# A strand and a helix against a Staphylococcus DHHA1 domain-containing protein

The starting design is an 86-residue minibinder that rests a strand and a helix against its target, a DHHA1 domain-containing protein from Staphylococcus. All structures and binding effects described here are computed, not measured.

Target sequence: MTDVEEEAAFLAEQVEHFNRERKDIVATITEEAMAMAETKVKKGDLFLLLAKENWHEGVLGIVASKIVETFALPTLILNIDREQNHAKGSARSIDQVSMFEILSAHQELTR

Starting binder: MSNAIEELIEKAKKKLKKKGIDVKIKASIDEDGKAHVDIEVNVTNKNGDEDDFIYIIIIIAIIAMAIMMEIKEEKKKKKKKKKKNH

Predicted structure:
Amino acid sequence: MTDVEEEAAFLAEQVEHFNRERKDIVATITEEAMAMAETKVKKGDLFLLLAKENWHEGVLGIVASKIVETFALPTLILNIDREQNHAKGSARSIDQVSMFEILSAHQELTR
Amino acid sequence: MSNAIEELIEKAKKKLKKKGIDVKIKASIDEDGKAHVDIEVNVTNKNGDEDDFIYIIIIIAIIAMAIMMEIKEEKKKKKKKKKKNH
């Protein structure tokens, strides 16, 4: 029983390590995307197109969702590979609210 | 309706393919009703430069926006049908 508990604790630690690495990749890309999004929102953009090279394509959907949660604007996140002339990305919409209604609510409500 | 936007998207994809630009699109709606659109673009014509690639990115953004707007309109219509049936 003690050996099984020690093995379970070790395996849980290994899973936590891999999960932390994935979270670090998402966090890094999200920080970059957040900075880009903030600049575009200050310019008055109503659709966020965030494109960069060397973004991990496997996490772009998660990042797009985080951007939509923060800025409440439809978001497209793209990884660009100029060497292979390839782009791949993910887009996320906002739920059920027109972009005009969001802007009107934002002007009246300080958030 | 969805057929009109799908026809425009297919015409745009066909026009881009003649220029050596292959576009793959996957669209779905999650359980919360949010549109998920995945887009992949490959350029086989190597005559383009950075300016041409930027135009491709803009076209991808327009296509993604149109798809997300169509998905929201279909969901809105389904909600209206449910209200009428009550």
């Amino acid at each position: 029983m003690t050996d099984v508990e020690e093995e379970a604790a070790f395996l849980a630690e290994q899973v936590e390590h891999f999960n932390r690495e994935r979270k670090d990749i998402v966090a890094t890309i999200t920080e970059e995307a957040m900075a880009m999004a903030e600049t575009k929102v200050k310019k008055g953009d109503l659709f966020l197109l965030l494109a960069k090279e060397n973004w991990h394509e496997g996490v772009l959907g998660i990042v797009a969702s985080k951007i939509v949660e923060t800025f409440a604007l439809p978001t497209l996140i793209l990884n660009i590979d100029r060497e292979q002339n390839h782009a791949k990305g993910s887009a996320r919409s906002i739920d059920q609210v027109s972009m005009f209604e969001i802007l009107s609510a934002h002007q009246e409500l300080t958030r | 309706m969805s057929n009109a936007i799908e026809e425009l998207i297919e015409k745009a994809k066909k026009k881009l393919k003649k220029k050596g630009i292959d576009v793959k699109i996957k669209a779905s709606i999650d359980e919360d009703g949010k549109a998920h659109v995945d887009i992949e673009v490959n350029v086989t014509n190597k005559n383009g430069d950075e300016d041409d690639f930027i135009y491709i990115i803009i076209i991808i953004a327009i296509i993604a926006m149109a798809i997300m707007m169509e998905i929201k309109e279909e969901k809105k219509k389904k909600k209206k049908k449910k209200k009428k049936n009550h």

The binder's second strand runs alongside a target strand, with binder Ala35, Val37, Ile39, Val41 and Val43 making backbone hydrogen bonds to target Ser93, Ala91, Gly89, Ala87 and Asn85. Its second helix covers a neighboring hydrophobic patch formed by target Phe47, Leu49, Leu78 and Ile80.

Each trial edits the working design, meaning the best binder so far, and is compared with it. Edits carry forward only when the variant ranks better.

## Side chains along the strand and helix

Trial 1 combines p.Asp38Thr, p.Met68Leu and p.Lys72Trp. Binder Asp38 hydrogen-bonds to target Ser90, Met68 lies against target Ala91, Arg92 and Ser93, and Lys72 meets target Gln96. The variant ranks worse. It has no reliably modelled pose, so contacts cannot show which edit is responsible.

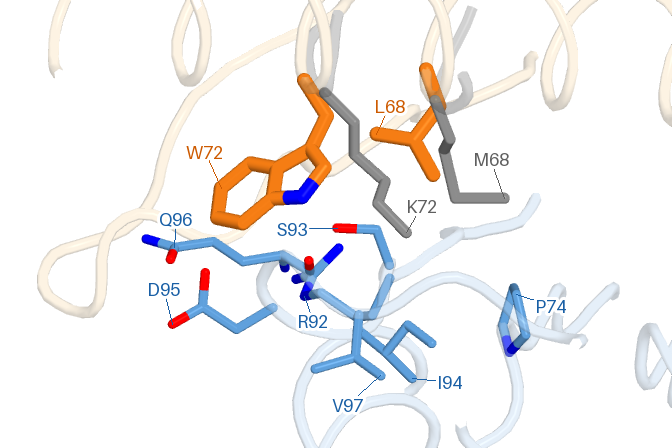
Edits p.Lys72Trp and p.Met68Leu are overlaid on the earlier pose near target Arg92, Ser93 and Gln96, with old side chains gray, new ones orange and target residues blue. The close-ups each come from a single predicted structure, whose polar contacts are dashed; the description keeps to bonds found in a majority of the models.

Trial 2 pairs p.Glu40Asn with p.Phe53Val. Binder Glu40 touches target His86 and Lys88, while Phe53 sits against target Ile80, Arg82 and Asn85. The pair is predicted to impair binding. The pose is again uncertain. Both side chains get shorter, so lost packing is a plausible but unconfirmed cause.

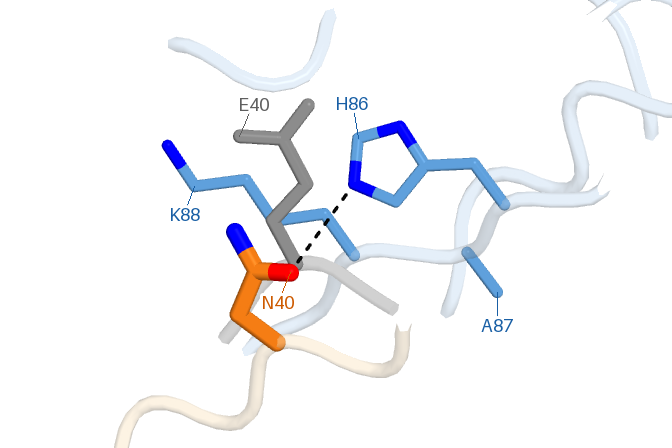
Edit p.Glu40Asn is shown beside target His86, Ala87 and Lys88.

Trial 3 makes p.Phe53Trp and p.Ile60Val, replacing the same phenylalanine and an isoleucine that only grazes target Leu76 and Leu78. The variant ranks better and becomes the working design. Binder Trp53 keeps the old ring's partners and adds target His86 and Ala87, while Val60 stays marginal. Binder Ile57 also gains target Ala51. The larger ring probably fills this site more completely, although the edits are not tested separately.

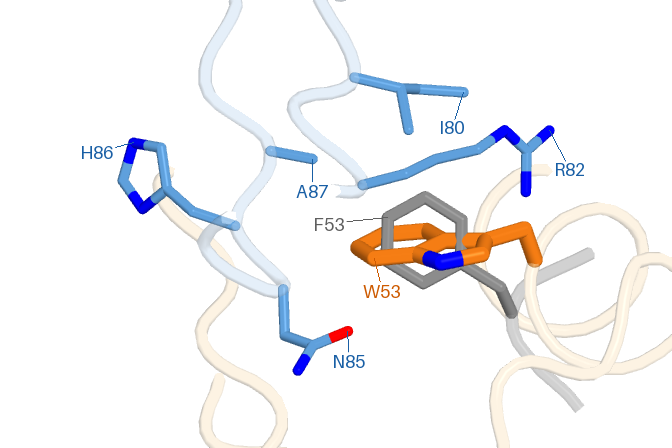
Edit p.Phe53Trp is shown among target Ile80, Arg82, Asn85, His86 and Ala87.

Trial 4 brings p.Gly33Leu, p.Trp53His and p.Met65Leu. Binder Gly33 skims target Ile94, Trp53 holds the site just described, and Met65 rests on target Phe47. The result is computed to be strongly unfavorable. The binder shifts, and none of the new residues keeps a consistent hold on the target. Histidine may be too small and polar to replace tryptophan, and leucine may lack methionine's reach.

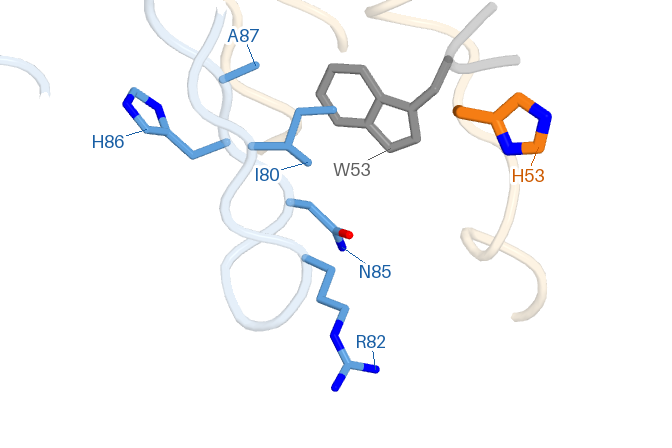
Edit p.Trp53His is shown with target Ile80, Arg82, Asn85, His86 and Ala87.

## The strand, the loop and the near end of the helix

Trial 5 introduces p.His36Asn, p.Val41Thr and p.Gly48Pro. Binder His36 leans on target Arg92, Val41 bonds through its backbone to target His86 and Ala87, and Gly48, in the binder's loop, has no regular partner. The set is predicted to improve binding and is kept.

Binder Asn36 now hydrogen-bonds to target Arg92, and Thr41 adds a hydrogen bond to the backbone of target Ala87. Binder Pro48 presses against target Asn85, which also gains a hydrogen bond from binder Asn47. Threonine retains valine's strand-friendly branching while adding a hydroxyl, and proline may stiffen the loop. Any of these edits could contribute.

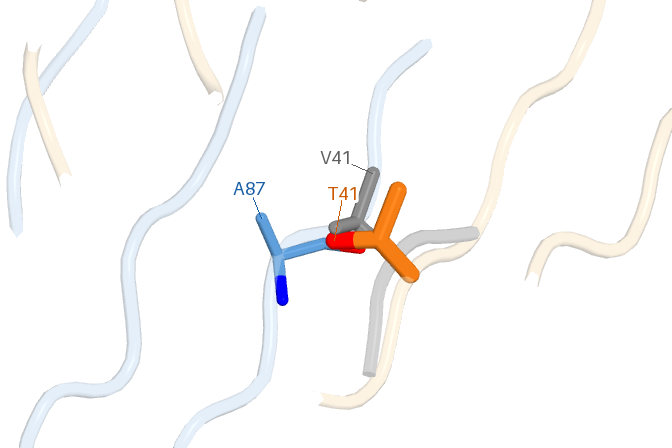
Edit p.Val41Thr is shown next to target Ala87.

Trial 6 applies p.Glu50Asp and p.Ile58Glu to helix residues with no persistent target contact. The pair is predicted to be harmless but no help, and is not kept. Binder Asp50 forms a salt bridge with target Arg82 and Glu58 reaches target Leu109, but binder Glu40, Thr41 and Asn42 lose contacts with target His86. The gains and losses may cancel.

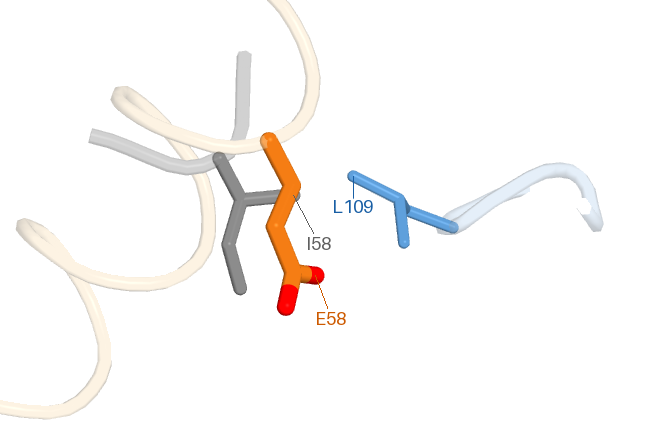
Edit p.Ile58Glu is shown with target Leu109.

Trial 7 tests p.Ile58Glu alone, starting from the same unengaged isoleucine. The ranking is about the same, and the working design stands. This time binder Glu58 finds no lasting partner, which suggests that the position is peripheral enough to tolerate a charge.

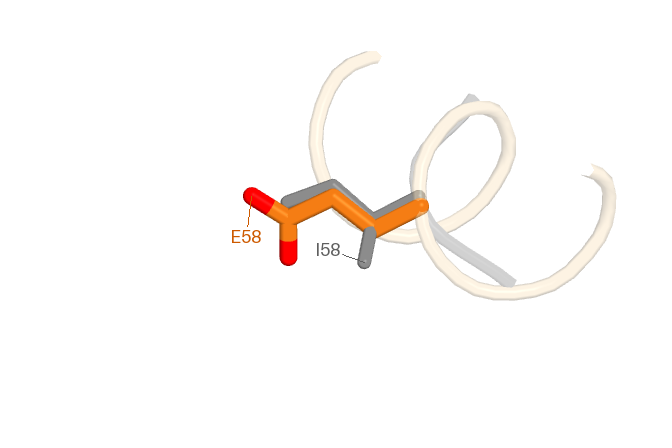
Edit p.Ile58Glu is shown with no target residue near enough to draw.

Trial 8 joins p.Trp53Gln to p.Lys79His. Binder Trp53 contacts target Ile80, Arg82, Asn85 and His86, whereas binder Lys79 has no regular partner. The variant ranks far worse. Binder Gln53 retains only target Ile80 and Arg82, and the loop's hydrogen bond to target Asn85 disappears. Since binder His79 is also unengaged, losing the broad aromatic surface is the likelier cause.

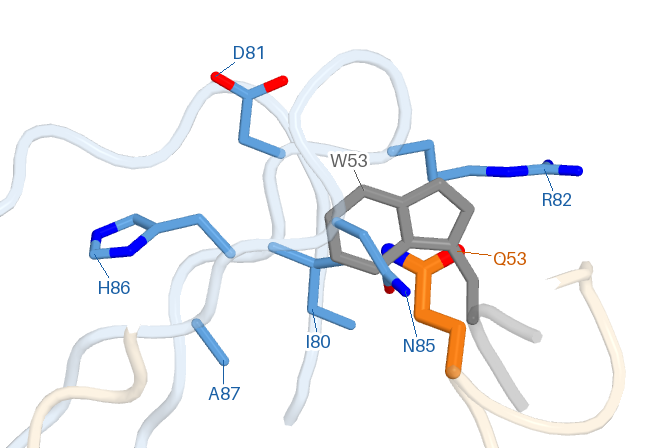
Edit p.Trp53Gln is shown near target Ile80, Arg82, Asn85 and His86.

## The middle and far end of the helix

Trial 9 makes the single edit p.Lys75Leu, at a lysine with no consistent target contact. It is predicted to be helpful and joins the working design. Binder Leu75 only brushes target Gln96, so contacts explain little of the gain. Leucine's preference for helices or the removal of a charge from a lysine-rich stretch might matter.

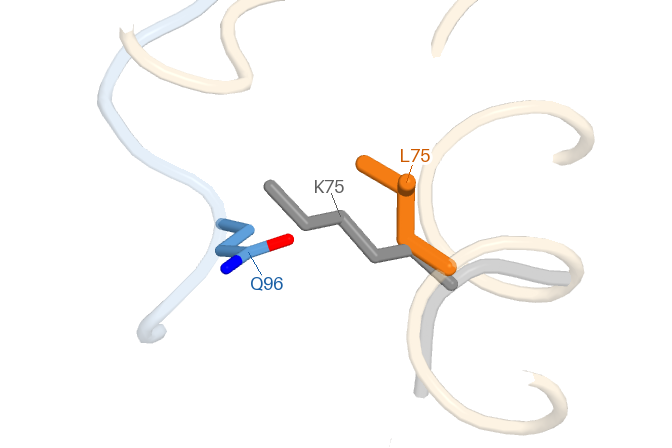
Edit p.Lys75Leu is shown beside target Gln96.

Trial 10 combines p.Glu40Met, p.Ile57Tyr and p.Lys72Arg. Binder Glu40 touches target His86 and Lys88, close to the like charge of target Glu57. Binder Ile57 nestles among target Leu49, Ala51, Leu78 and Ile80, and Lys72 meets target Gln96. The combination is predicted to impair binding severely.

Binder Met40 keeps its packing partners and Arg72 gains a hydrogen bond to the backbone of target Asp95. However, Tyr57 loses target Leu49 and Ile80, and hydrogen bonds to target Asn85 and His86 vanish. A bulky tyrosine may fit this hydrophobic patch poorly, outweighing any relief from charge repulsion.

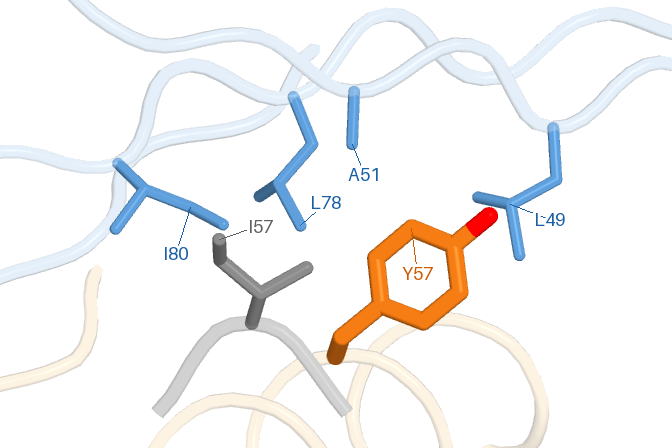
Edit p.Ile57Tyr is shown among target Leu49, Ala51, Leu78 and Ile80.

Trial 11 makes p.Met65Ile and p.Met68Tyr. Both methionines touch target Phe47, and binder Met68 also spans target Ala91, Arg92 and Ser93. The pair ranks far worse. Binder Ile65 still reaches target Phe47, but Tyr68 exchanges all the old partners for target Pro74, and the strand loses contacts with target His86. A rigid ring probably cannot settle where the flexible methionine does.

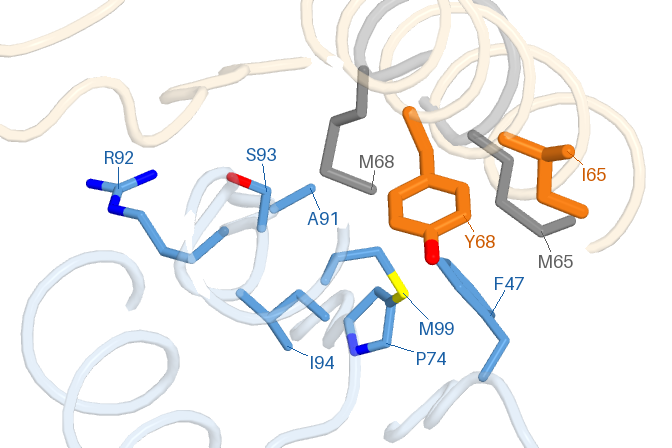
Edits p.Met68Tyr and p.Met65Ile are shown near target Phe47, Pro74, Ala91, Arg92 and Ser93.

Trial 12 pairs p.Met68Ala with p.Leu75His, replacing that same methionine and the leucine beside target Gln96. The outcome is computed to be highly unfavorable. Binder Ala68 scarcely reaches target Ser93, binder His75 has no stable contact, and hydrogen bonds to target Asn85 and His86 are lost. Alanine likely leaves a gap, although giving up the leucine may also cost something.

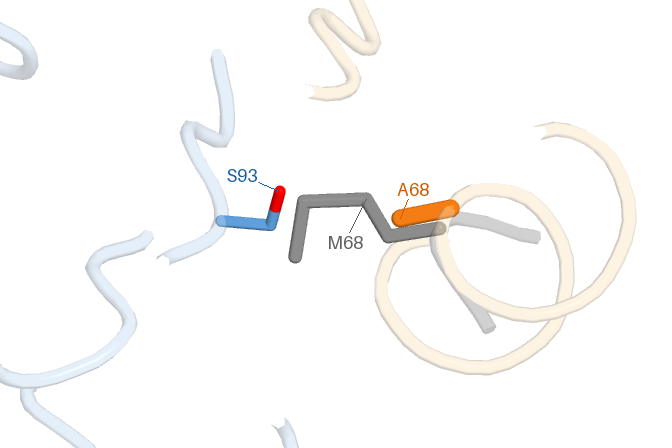
Edit p.Met68Ala is shown by target Ser93, with the old binder overlaid on the new pose.

## Both ends of the helix

Trial 13 restores two starting residues with p.Pro48Gly and p.Trp53Phe. Binder Pro48 touches target Asn85, as does Trp53 along with target Ile80, Arg82 and His86. The variant ranks far worse. Binder Phe53 keeps those partners and adds target Asp81, yet the pose moves, binder Gly48 makes only faint contact, and hydrogen bonds to target Asn85 and His86 break. The stiffer loop and larger ring may together help position the binder.

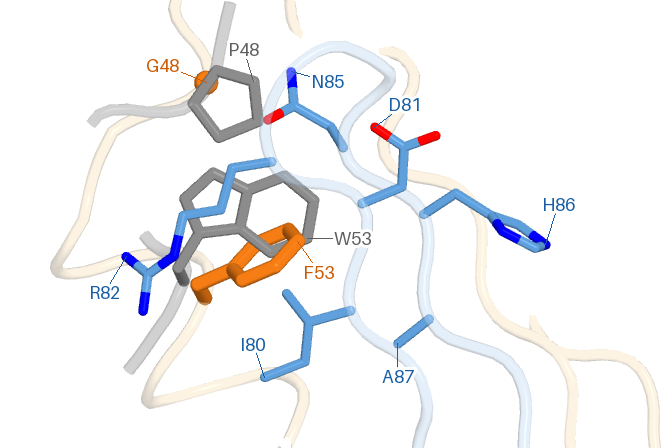
Edits p.Trp53Phe and p.Pro48Gly are shown near target Ile80, Asp81, Arg82, Asn85 and His86.

Trial 14 brings p.Ile58Glu, p.Ile62Phe and p.Lys72Ala. Neither isoleucine has a regular target partner, and binder Lys72 lies against target Gln96. The set is computed to be favorable, and all three edits carry forward.

Binder Glu58 and Phe62 remain unengaged. Binder Ala72 now meets target Met99, while binder Met69 and Lys76 gain target Leu103 and Phe100, respectively. A small side chain at position 72 may let the binder settle against this target helix. Since p.Ile58Glu was neutral alone, the other edits are likelier contributors, but neither is isolated.

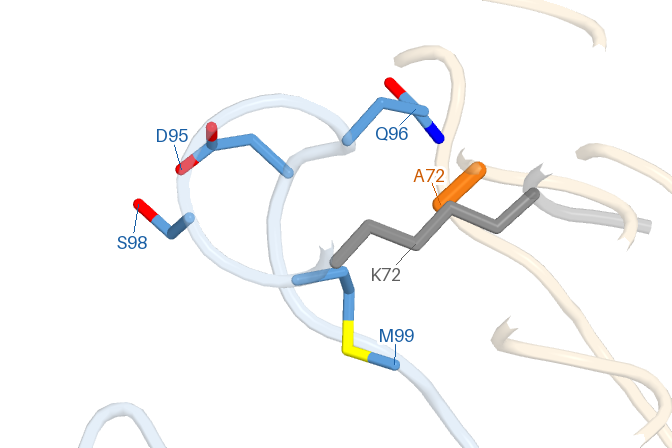
Edit p.Lys72Ala is shown with target Asp95, Gln96, Ser98 and Met99.

## The center of the strand and the adjoining patch

Trial 15 tries p.Asp38Glu, p.Ile57Ala and p.Lys84Leu. Binder Asp38 has a hydrogen bond to target Ser90 and a salt bridge to target Arg92. Binder Ile57 sits in the hydrophobic patch, and binder Lys84 has no regular contact. Predicted binding is essentially unchanged, so the edits are dropped.

Binder Glu38 preserves both polar interactions, Ala57 keeps only target Leu49, and binder Leu84 stays unengaged. New packing by binder Val60 on target Leu76 and binder Ala61 on target Phe47 may compensate for the smaller side chain.

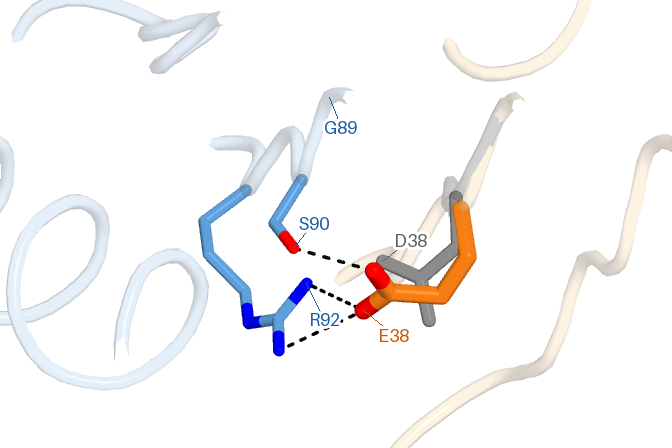
Edit p.Asp38Glu is shown beside target Gly89, Ser90 and Arg92.

Trial 16 combines p.Asp38Gln, p.Ile39Asn and p.Ala64Ile. Binder Asp38 engages target Ser90 and Arg92, Ile39 pairs with the backbone of target Gly89, and Ala64 lightly touches target Ala91. The variant ranks worse and is set aside.

Binder Gln38 keeps the hydrogen bond but loses the salt bridge. Binder Asn39 adds a hydrogen bond to target Gly89 and Ile64 reaches target Leu76, while binder Ile57 loses target Ile80. The missing charge, a polar group near the hydrophobic patch, or crowding could each be responsible.

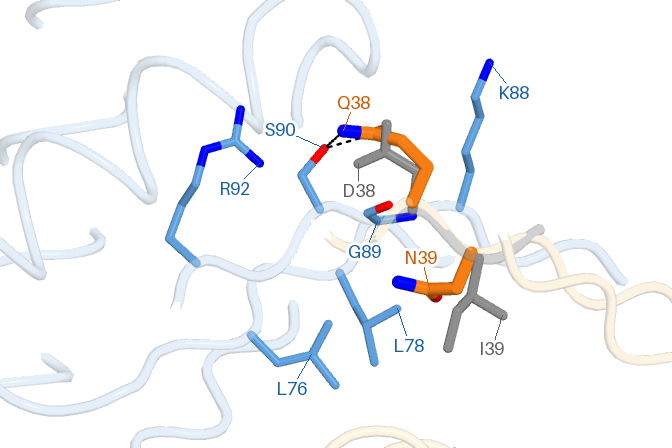
Edits p.Ile39Asn and p.Asp38Gln are shown near target Leu76, Leu78, Gly89, Ser90 and Arg92.

## The whole interface

The best design overall comes from trial 14. It ranks far better than the start, and its interface is predicted with confidence. It carries p.His36Asn, p.Val41Thr, p.Gly48Pro, p.Phe53Trp, p.Ile58Glu, p.Ile60Val, p.Ile62Phe, p.Lys72Ala and p.Lys75Leu.

Final binder: MSNAIEELIEKAKKKLKKKGIDVKIKASIDEDGKANVDIETNVTNKNPDEDDWIYIIEIVAFIAMAIMMEIAEELKKKKKKKKKNH

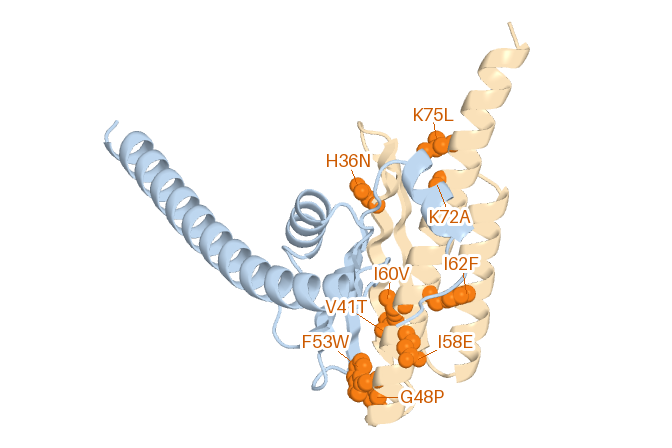
The final complex is shown with the target pale blue, the binder pale orange and side chains that differ from the start as orange spheres.

The predictions favor a binder strand paired with the target from Asn85 to Ser93, supported by polar side chains. These include an acid at binder position 38 for target Ser90 and Arg92, and threonine at 41 for the backbone of target Ala87. Proline at 48 suits the loop beside target Asn85. Hydrogen bonds to target Asn85 and His86 often disappear in the poorest variants, although trial 6 tolerates losing those to His86.

On the binder's helix, the predictions favor a broad tryptophan at 53, flexible methionines at 65 and 68, and an aliphatic residue at 57, where isoleucine or alanine serves. Farther along, they favor a small alanine at 72 and leucine at 75.

They argue against smaller residues at 53, tyrosine at 57, and shortened, branched or aromatic replacements at 68. Most of these preferences are inferred from grouped edits, and only the gain from p.Lys75Leu is isolated. Across the interface, the predictions favor adding contacts while the existing strand and helix stay seated, and give little reward to a new hydrogen bond that comes with lost packing elsewhere.